Target, ion transport peptide-like from Araneoidea: MLYRAVLVFMMALQIVSCDPWEDKFESVGCKGKYDKYKMAHLERICDECYELYKEQDIHLDCRSHCFGSGTFFKCMESVALSELRKQQVLHSWDILRRVN

Starting binder, a 126-residue nanobody: DVQLVESGGGLVQAGGSLRLSCAASGFTSDTIYMYWGRQAPGKGREWVSGIRYPSGSTAYASSVKGRFTISRDNAKNTLYLQMNNLKPEDTALYYCVKLSLPDGSYYSSRPVIDYWGQGTQVTVSS

Co-folded model of the target and the binder:
């Protein structure tokens, strides 16, 4: 009984570390609903923003606080040029963040 | 001290209309974004519509585009959501959210300040 419970627990621990996008979700401080496609979407905003401005610290500042900095919103305004794209970004943003 | 108070929810028959209000106190000069979200019982949150500051540019979720209109009264510091042609699937707790910059600067790594209302219930009967 105890041996099998320990084995299942150890197997579960090993499975948790297989998704690099989930690691990024946690490392940037997101606490909402994990979704790798929404994570990739917001990461692309930050990558495109760096390519546009080439400013130091964009990489860190854009991702800080689960994409919750002034830098992220400036980046979105600068790289998500259509209203449809902005809508998709803001939807992803709402899902990934912890609220209350 | 910032508070968001939603009102205008209620029970309405399918095809009907409601207008939601979100009265916000303070900090409008630092506001970068306000939006409506909704949450049906037992479901995750859904972003519905937002308005960006200062431009006033609006955006809508595809499920409500053409039926809902977001607007703002700057003098009253109030956000509105006009909901037309309501469907049973629009039944949810509707809440408003306000995002502000802590120092008015987009070049800060400091977190935006998000304020959340408690919400107003909308129930659409078939």
């Amino acid at each position: 009984m105890l041996y099998r419970a320990v084995l299942v627990f150890m197997m579960a621990l090993q499975i948790v570390s297989c998704d690099p996008w989930e690691d990024k979700f946690e490392s940037v401080g997101c606490k909402g609903k994990y979704d790798k496609y929404k994570m990739a979407h917001l990461e692309r905003i930050c990558d495109e923003c760096y390519e546009l401005y080439k400013e130091q610290d964009i990489h860190l500042d854009c991702r800080s606080h689960c994409f919750g900095s002034g830098t992220f919103f400036k980046c979105m305004e600068s790289v998500a040029l259509s209203e449809l794209r902005k809508q998709q970004v803001l939807h992803s943003w709402d899902i990934l963040r912890r609220v209350n | 001290d910032v508070q968001l108070v939603e009102s205008g929810g209620g029970l309405v028959q399918a095809g009907g209309s409601l207008r939601l209000s979100c009265a916000a106190s303070g900090f409008t000069s630092d506001t970068i974004y306000m939006y409506w979200g909704r949450q049906a019982p037992g479901k995750g949150r859904e972003w519905v519509s937002g308005i960006r500051y200062p431009s006033g540019s609006t955006a809508y979720a595809s499920s409500v585009k053409g039926r809902f209109t977001i607007s703002r009264d700057n003098a009253k510091n109030t956000l509105y959501l006009q909901m037309n042609n309501l469907k049973p699937e629009d039944t949810a707790l509707y809440y408003c959210v306000k995002l502000s910059l802590p120092d008015g600067s987009y070049y800060s790594s400091r977190p935006v300040i998000d304020y959340w209302g408690q919400g107003t219930q909308v129930t659409v009967s078939s």

The site is mostly helical. On the target it spans D61 to E77 and E83 to R97, including loop residues H65, G68 and S69, and continues into the tail at R98 to N100. The nanobody, numbered sequentially rather than by an antibody scheme, meets it with all three binding loops (CDR1 to CDR3) and part of its framework.

Every structure and binding effect described here is computed, not measured. Each variant is compared with the template, the best design so far, and its mutations carry forward only if it becomes the new template.

L101S changes a CDR3 leucine that only grazes target G70. The mutation is a predicted loss for binding. No reliable pose emerges, so there are no new contacts to inspect. The leucine may help shape the loop, since its light touch on the target explains little.

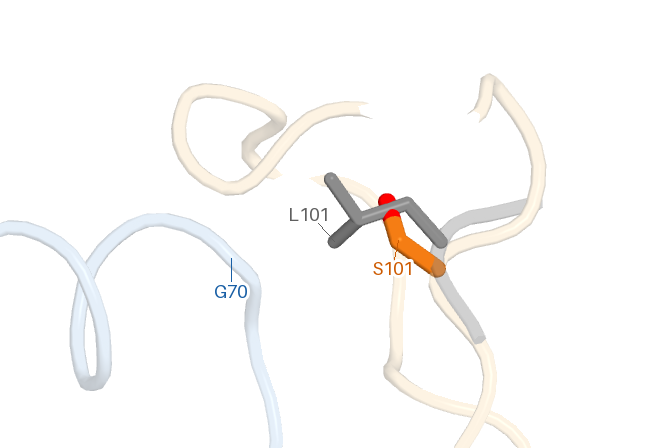
L101S beside target G70, with the old side chain gray, the new one orange and the target's residues blue. Only one of the repeated predictions is pictured each time, with dashes for its possible hydrogen bonds; the text follows the consensus of the predictions, so the two can differ.

Y33F and R52S come together. In CDR1, Y33 rests against target L90, while R52 in CDR2 lies against target E77 and forms a salt bridge with it. Think of the pair as a large predicted upgrade to binding, and as the new template. F33 keeps the L90 contact, S52 hydrogen-bonds to E77, and binder A59 gains contact with target K86. Phenylalanine suits a nonpolar neighbor, and serine may satisfy E77 with less crowding, but this variant cannot separate their contributions.

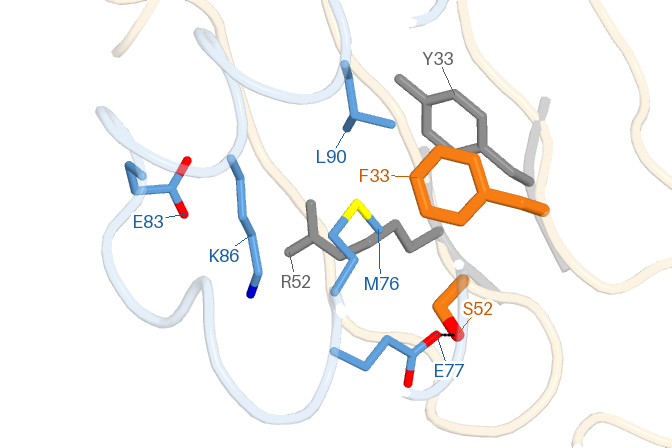
R52S and Y33F with target M76, E77, E83, K86 and L90.

V112S alters a CDR3 valine that sits against target G68, S69 and F73 and shares a backbone hydrogen bond with G68. Against the target, this variant is predicted to perform far worse than the template. Serine retains that bond and adds others to G68 and R97, but loses the packing, and binder R45 ends up near the like-charged target R98. Extra hydrogen bonds apparently cannot replace a snug nonpolar fit here.

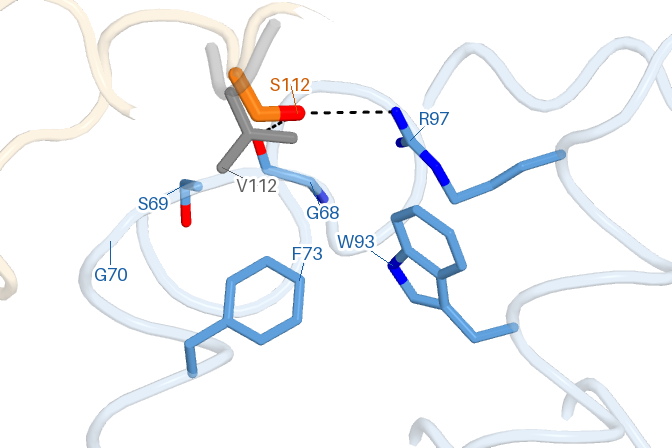
V112S with target G68, S69, G70, F73, W93 and R97.

Y106Q replaces a CDR3 tyrosine that covers target G70, F73 and K74 while its backbone bonds to that of T71. With Y106Q, the nanobody is likely a poorer binder than the template. Glutamine merely brushes K74, and the bond from binder S52 to E77 disappears too. A broad ring probably braces the loop against this helix better than a flexible amide does.

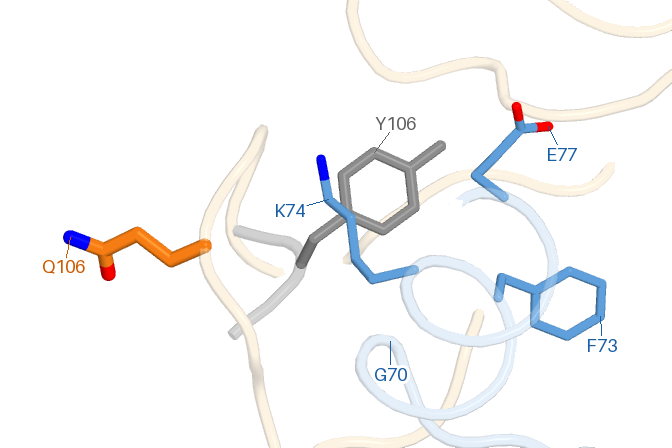
Y106Q with target G70, F73, K74 and E77.

Y107F and S109G both fall in CDR3, where Y107 hardly reaches target T71 and S109 contacts D61 and bonds through its backbone to H65. By the model's reckoning, this variant is a weaker binder than the template. F107 settles against target Y53, I58, T71 and K74, and G109 keeps only the H65 bond. Meanwhile binder Y35 loses its packing with W93 and D94, and W47 with H91. The local gain may cost a better fit elsewhere, though neither mutation can be singled out.

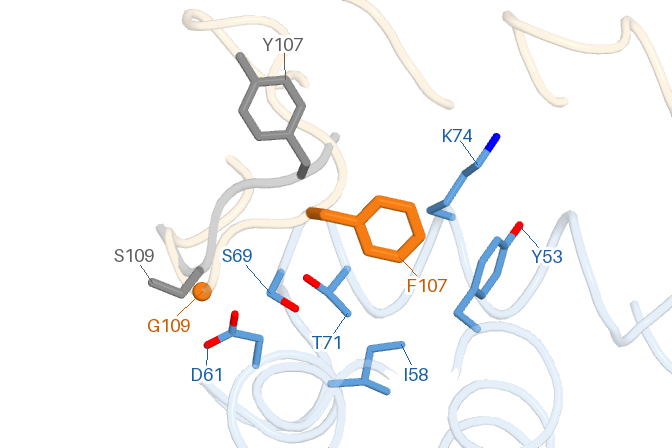
Y107F and S109G with target Y53, I58, D61, S69, T71 and K74.

S52G and L101A trim the serine bonded to target E77 and the leucine grazing G70. For this variant, the predicted strength of binding shrinks. G52 scarcely reaches E77, and A101 has no lasting contact. Binder S57 takes over the bond to E77, but Y35 loses its packing with W93 and D94. Either the missing hydroxyl or the smaller residue at 101 could be responsible.

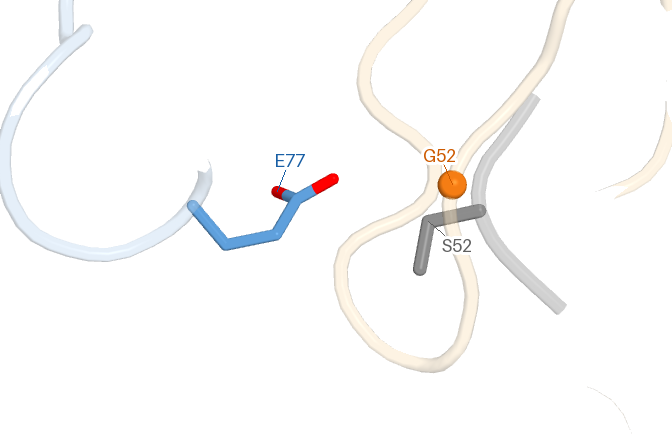
S52G beside target E77.

S57D and S108R replace two serines with light contacts, the first in CDR2 beside target K86, the second in CDR3 beside S69, G70 and T71. Together they are a predicted loss for binding. D57 finds no steady partner, R108 bonds to T71 through its backbone, and binder S52 lets go of E77. Neither new charge forms a salt bridge, which may leave the lost bond uncompensated.

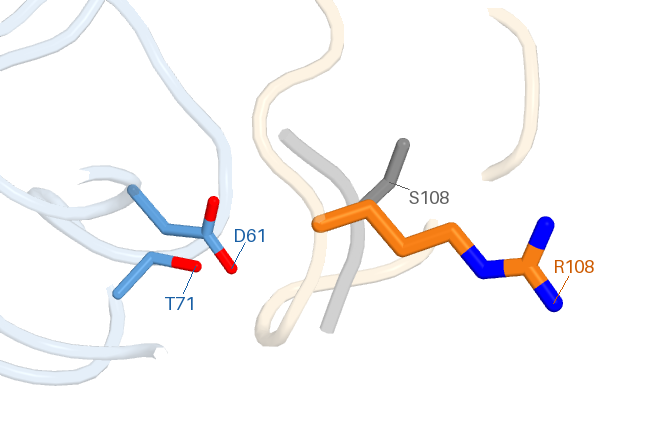
S108R with target D61 and T71.

L99S changes the CDR3 leucine lying against target F73 and W93. Think of it as a large downgrade to predicted binding. Serine only skims W93 and no longer reaches F73. A small polar side chain presumably leaves a gap between two aromatic rings that leucine fills well.

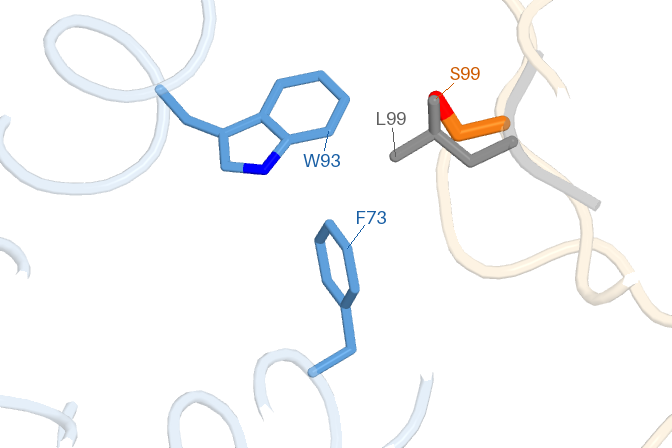
L99S with target F73 and W93.

F33W and L101Y enlarge the residue resting on target L90 and the one grazing G70. Against the target, this variant is expected to perform worse than the template. W33 stays on L90 and Y101 spreads over G70, F73 and K74. However, binder R45 loses its salt bridge and hydrogen bond to D94, and Y35 leaves W93. The added bulk, at either position, may shift the nanobody away from these partners.

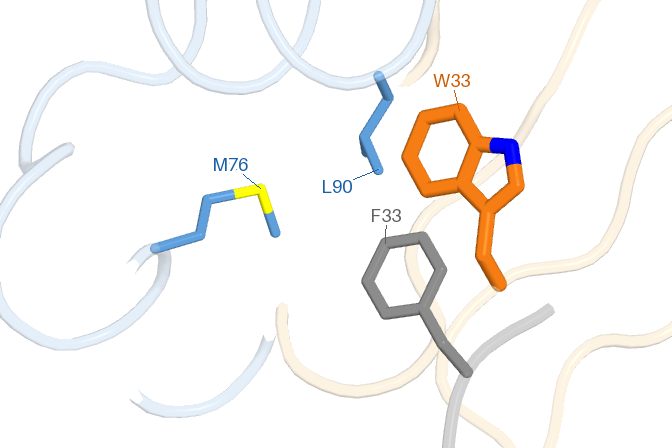
F33W with target M76 and L90.

S105P alters a CDR3 serine in faint contact with target G70. The result is likely a poorer binder than the template. Proline makes no steady contact, the neighboring Y106 loses its backbone bond to target T71, and binder S52 loses E77. Proline restricts the backbone and may bend the loop out of register.

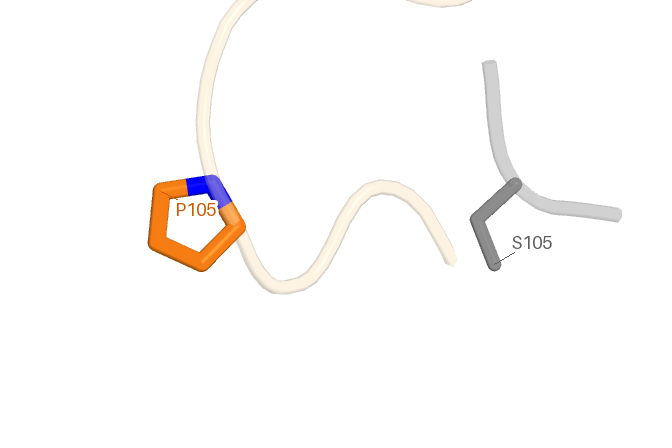
S105P, with the old binder laid onto the new pose and no target residue close enough to be drawn.

S109H changes the CDR3 serine that contacts target D61 and bonds through its backbone to H65. By the model's reckoning, this variant is a much stronger binder, and it becomes the template. Histidine keeps the H65 bond but gives up the D61 contact. Farther along the binder, D114 now packs against target W93, and W116 against D94. The benefit may come from reseating the end of CDR3, as the histidine's own contacts do not account for it.

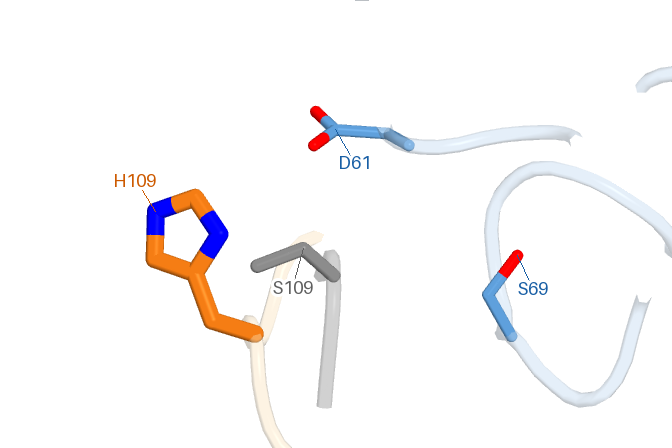
S109H with target D61 and S69.

S55T adds a methyl group to a CDR2 residue with no steady target contact. For this variant, the predicted strength of binding grows, and it takes over as the template. T55 also stays clear of the target, while binder W116 gains contact with R97. The effect seems indirect, and the contacts do not show how it arises.

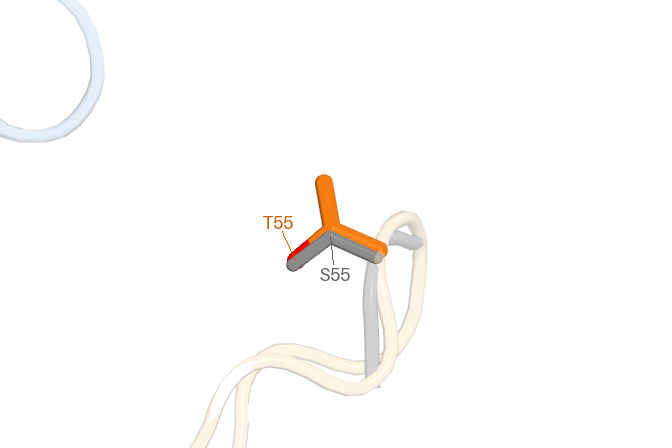
S55T, with no target residue close enough to be drawn.

L99Y puts a ring in place of the leucine against target F73 and W93. It is a large predicted loss for binding. The model cannot place this variant with confidence. Given the earlier result with serine, the position seems to need both nonpolar character and moderate size, and tyrosine is probably too bulky.

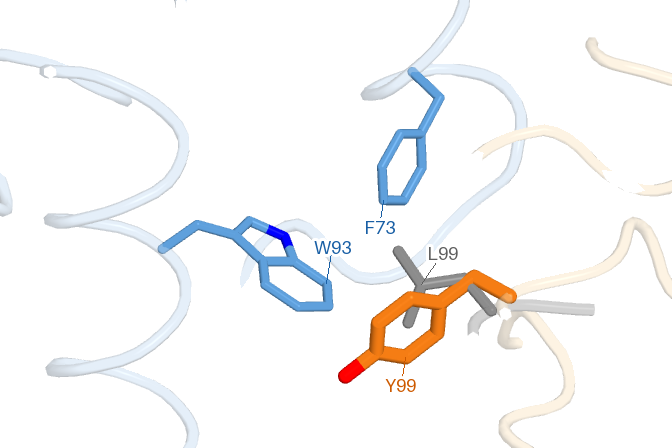
L99Y with target F73 and W93.

I32W enlarges the CDR1 isoleucine that leans on target F73. Think of it as a steep downgrade to predicted binding. Tryptophan reaches both F73 and E77, but binder S52 loses its bond to E77, Y35 leaves W93 and A59 leaves K86. The large ring may wedge neighboring contacts apart.

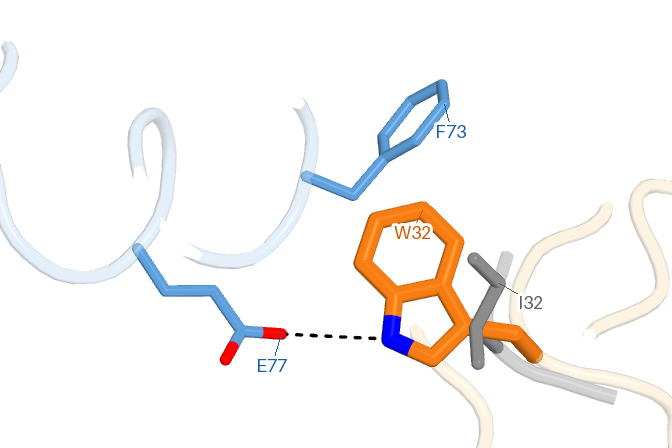
I32W with target F73 and E77.

Y35H and Y106S replace two tyrosines. Y35 in CDR1 lies against target W93 and D94 and hydrogen-bonds to D94, while Y106 covers G70 and K74 and shares a backbone bond with T71. Against the target, this variant is predicted to perform far worse than the template. Neither replacement holds a steady contact, and binder Q39 and R45 lose hydrogen bonds to the target's tail. Y106Q already suggests that the ring at 106 matters, but the share due to Y35H is unknown.

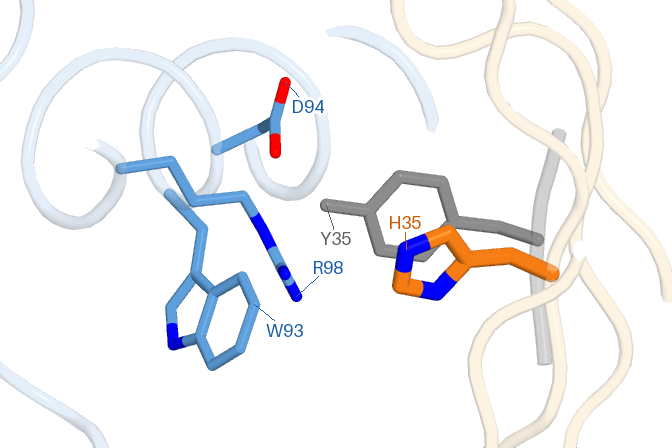
Y35H with target W93, D94 and R98.

S52K swaps the serine bonded to target E77 for a long, positive side chain. The nanobody is now likely a much poorer binder than the template. Lysine does form a salt bridge with E77, yet binder A59 loses contact with K86, K65 its packing with E83, and Q39 its bond to N100. Echoing the original arginine, a long residue here seems to hold the surrounding surfaces apart despite the matching charge.

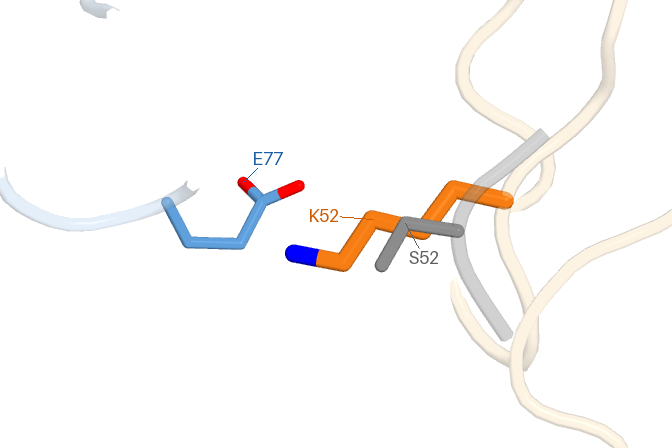
S52K beside target E77.

The best design overall carries Y33F, R52S, S55T and S109H. It is predicted to bind far better than the start, with a confidently modelled interface.

Final binder: DVQLVESGGGLVQAGGSLRLSCAASGFTSDTIFMYWGRQAPGKGREWVSGISYPTGSTAYASSVKGRFTISRDNAKNTLYLQMNNLKPEDTALYYCVKLSLPDGSYYSHRPVIDYWGQGTQVTVSS

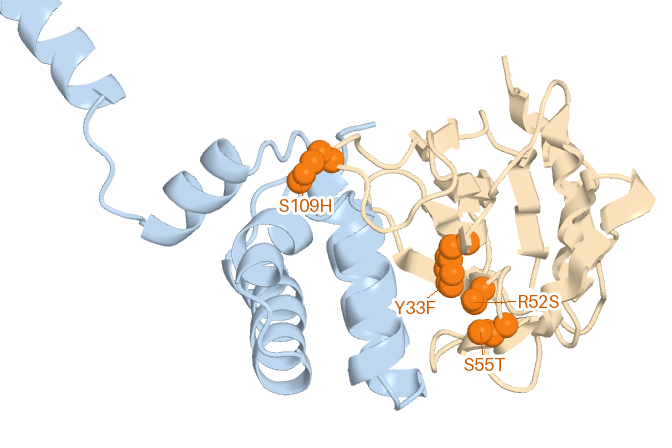
The whole final complex, with the target pale blue, the binder pale orange and the side chains that differ from the start as orange spheres.

The predictions favor a binder that covers target F73 and W93 with nonpolar side chains of moderate size: isoleucine at 32 against F73, and leucine at 99 against both. Valine at 112 fits the adjacent G68 and S69. Tyrosine at 106 covers G70 and K74, and CDR3 backbone bonds to H65, G68 and T71 hold the loop in place. For target E77, the predictions prefer a short hydrogen-bonding serine at 52. They also favor histidine at 109 and threonine at 55, apparently for indirect reasons, and keeping leucine at 101.

On the other helix, the modelled interface uses binder F33 and W47 against L90, Y35 and R45 at D94, D114 paired with R97, K65 paired with E83, and W116 against D94, R97 and R98, though none of these is tested alone. The predictions argue against large rings at 32 or 99, small polar residues at 99 or 112, a long positive residue at 52 and proline at 105. Above all, they discourage gaining one local contact at the expense of the fit across both helices.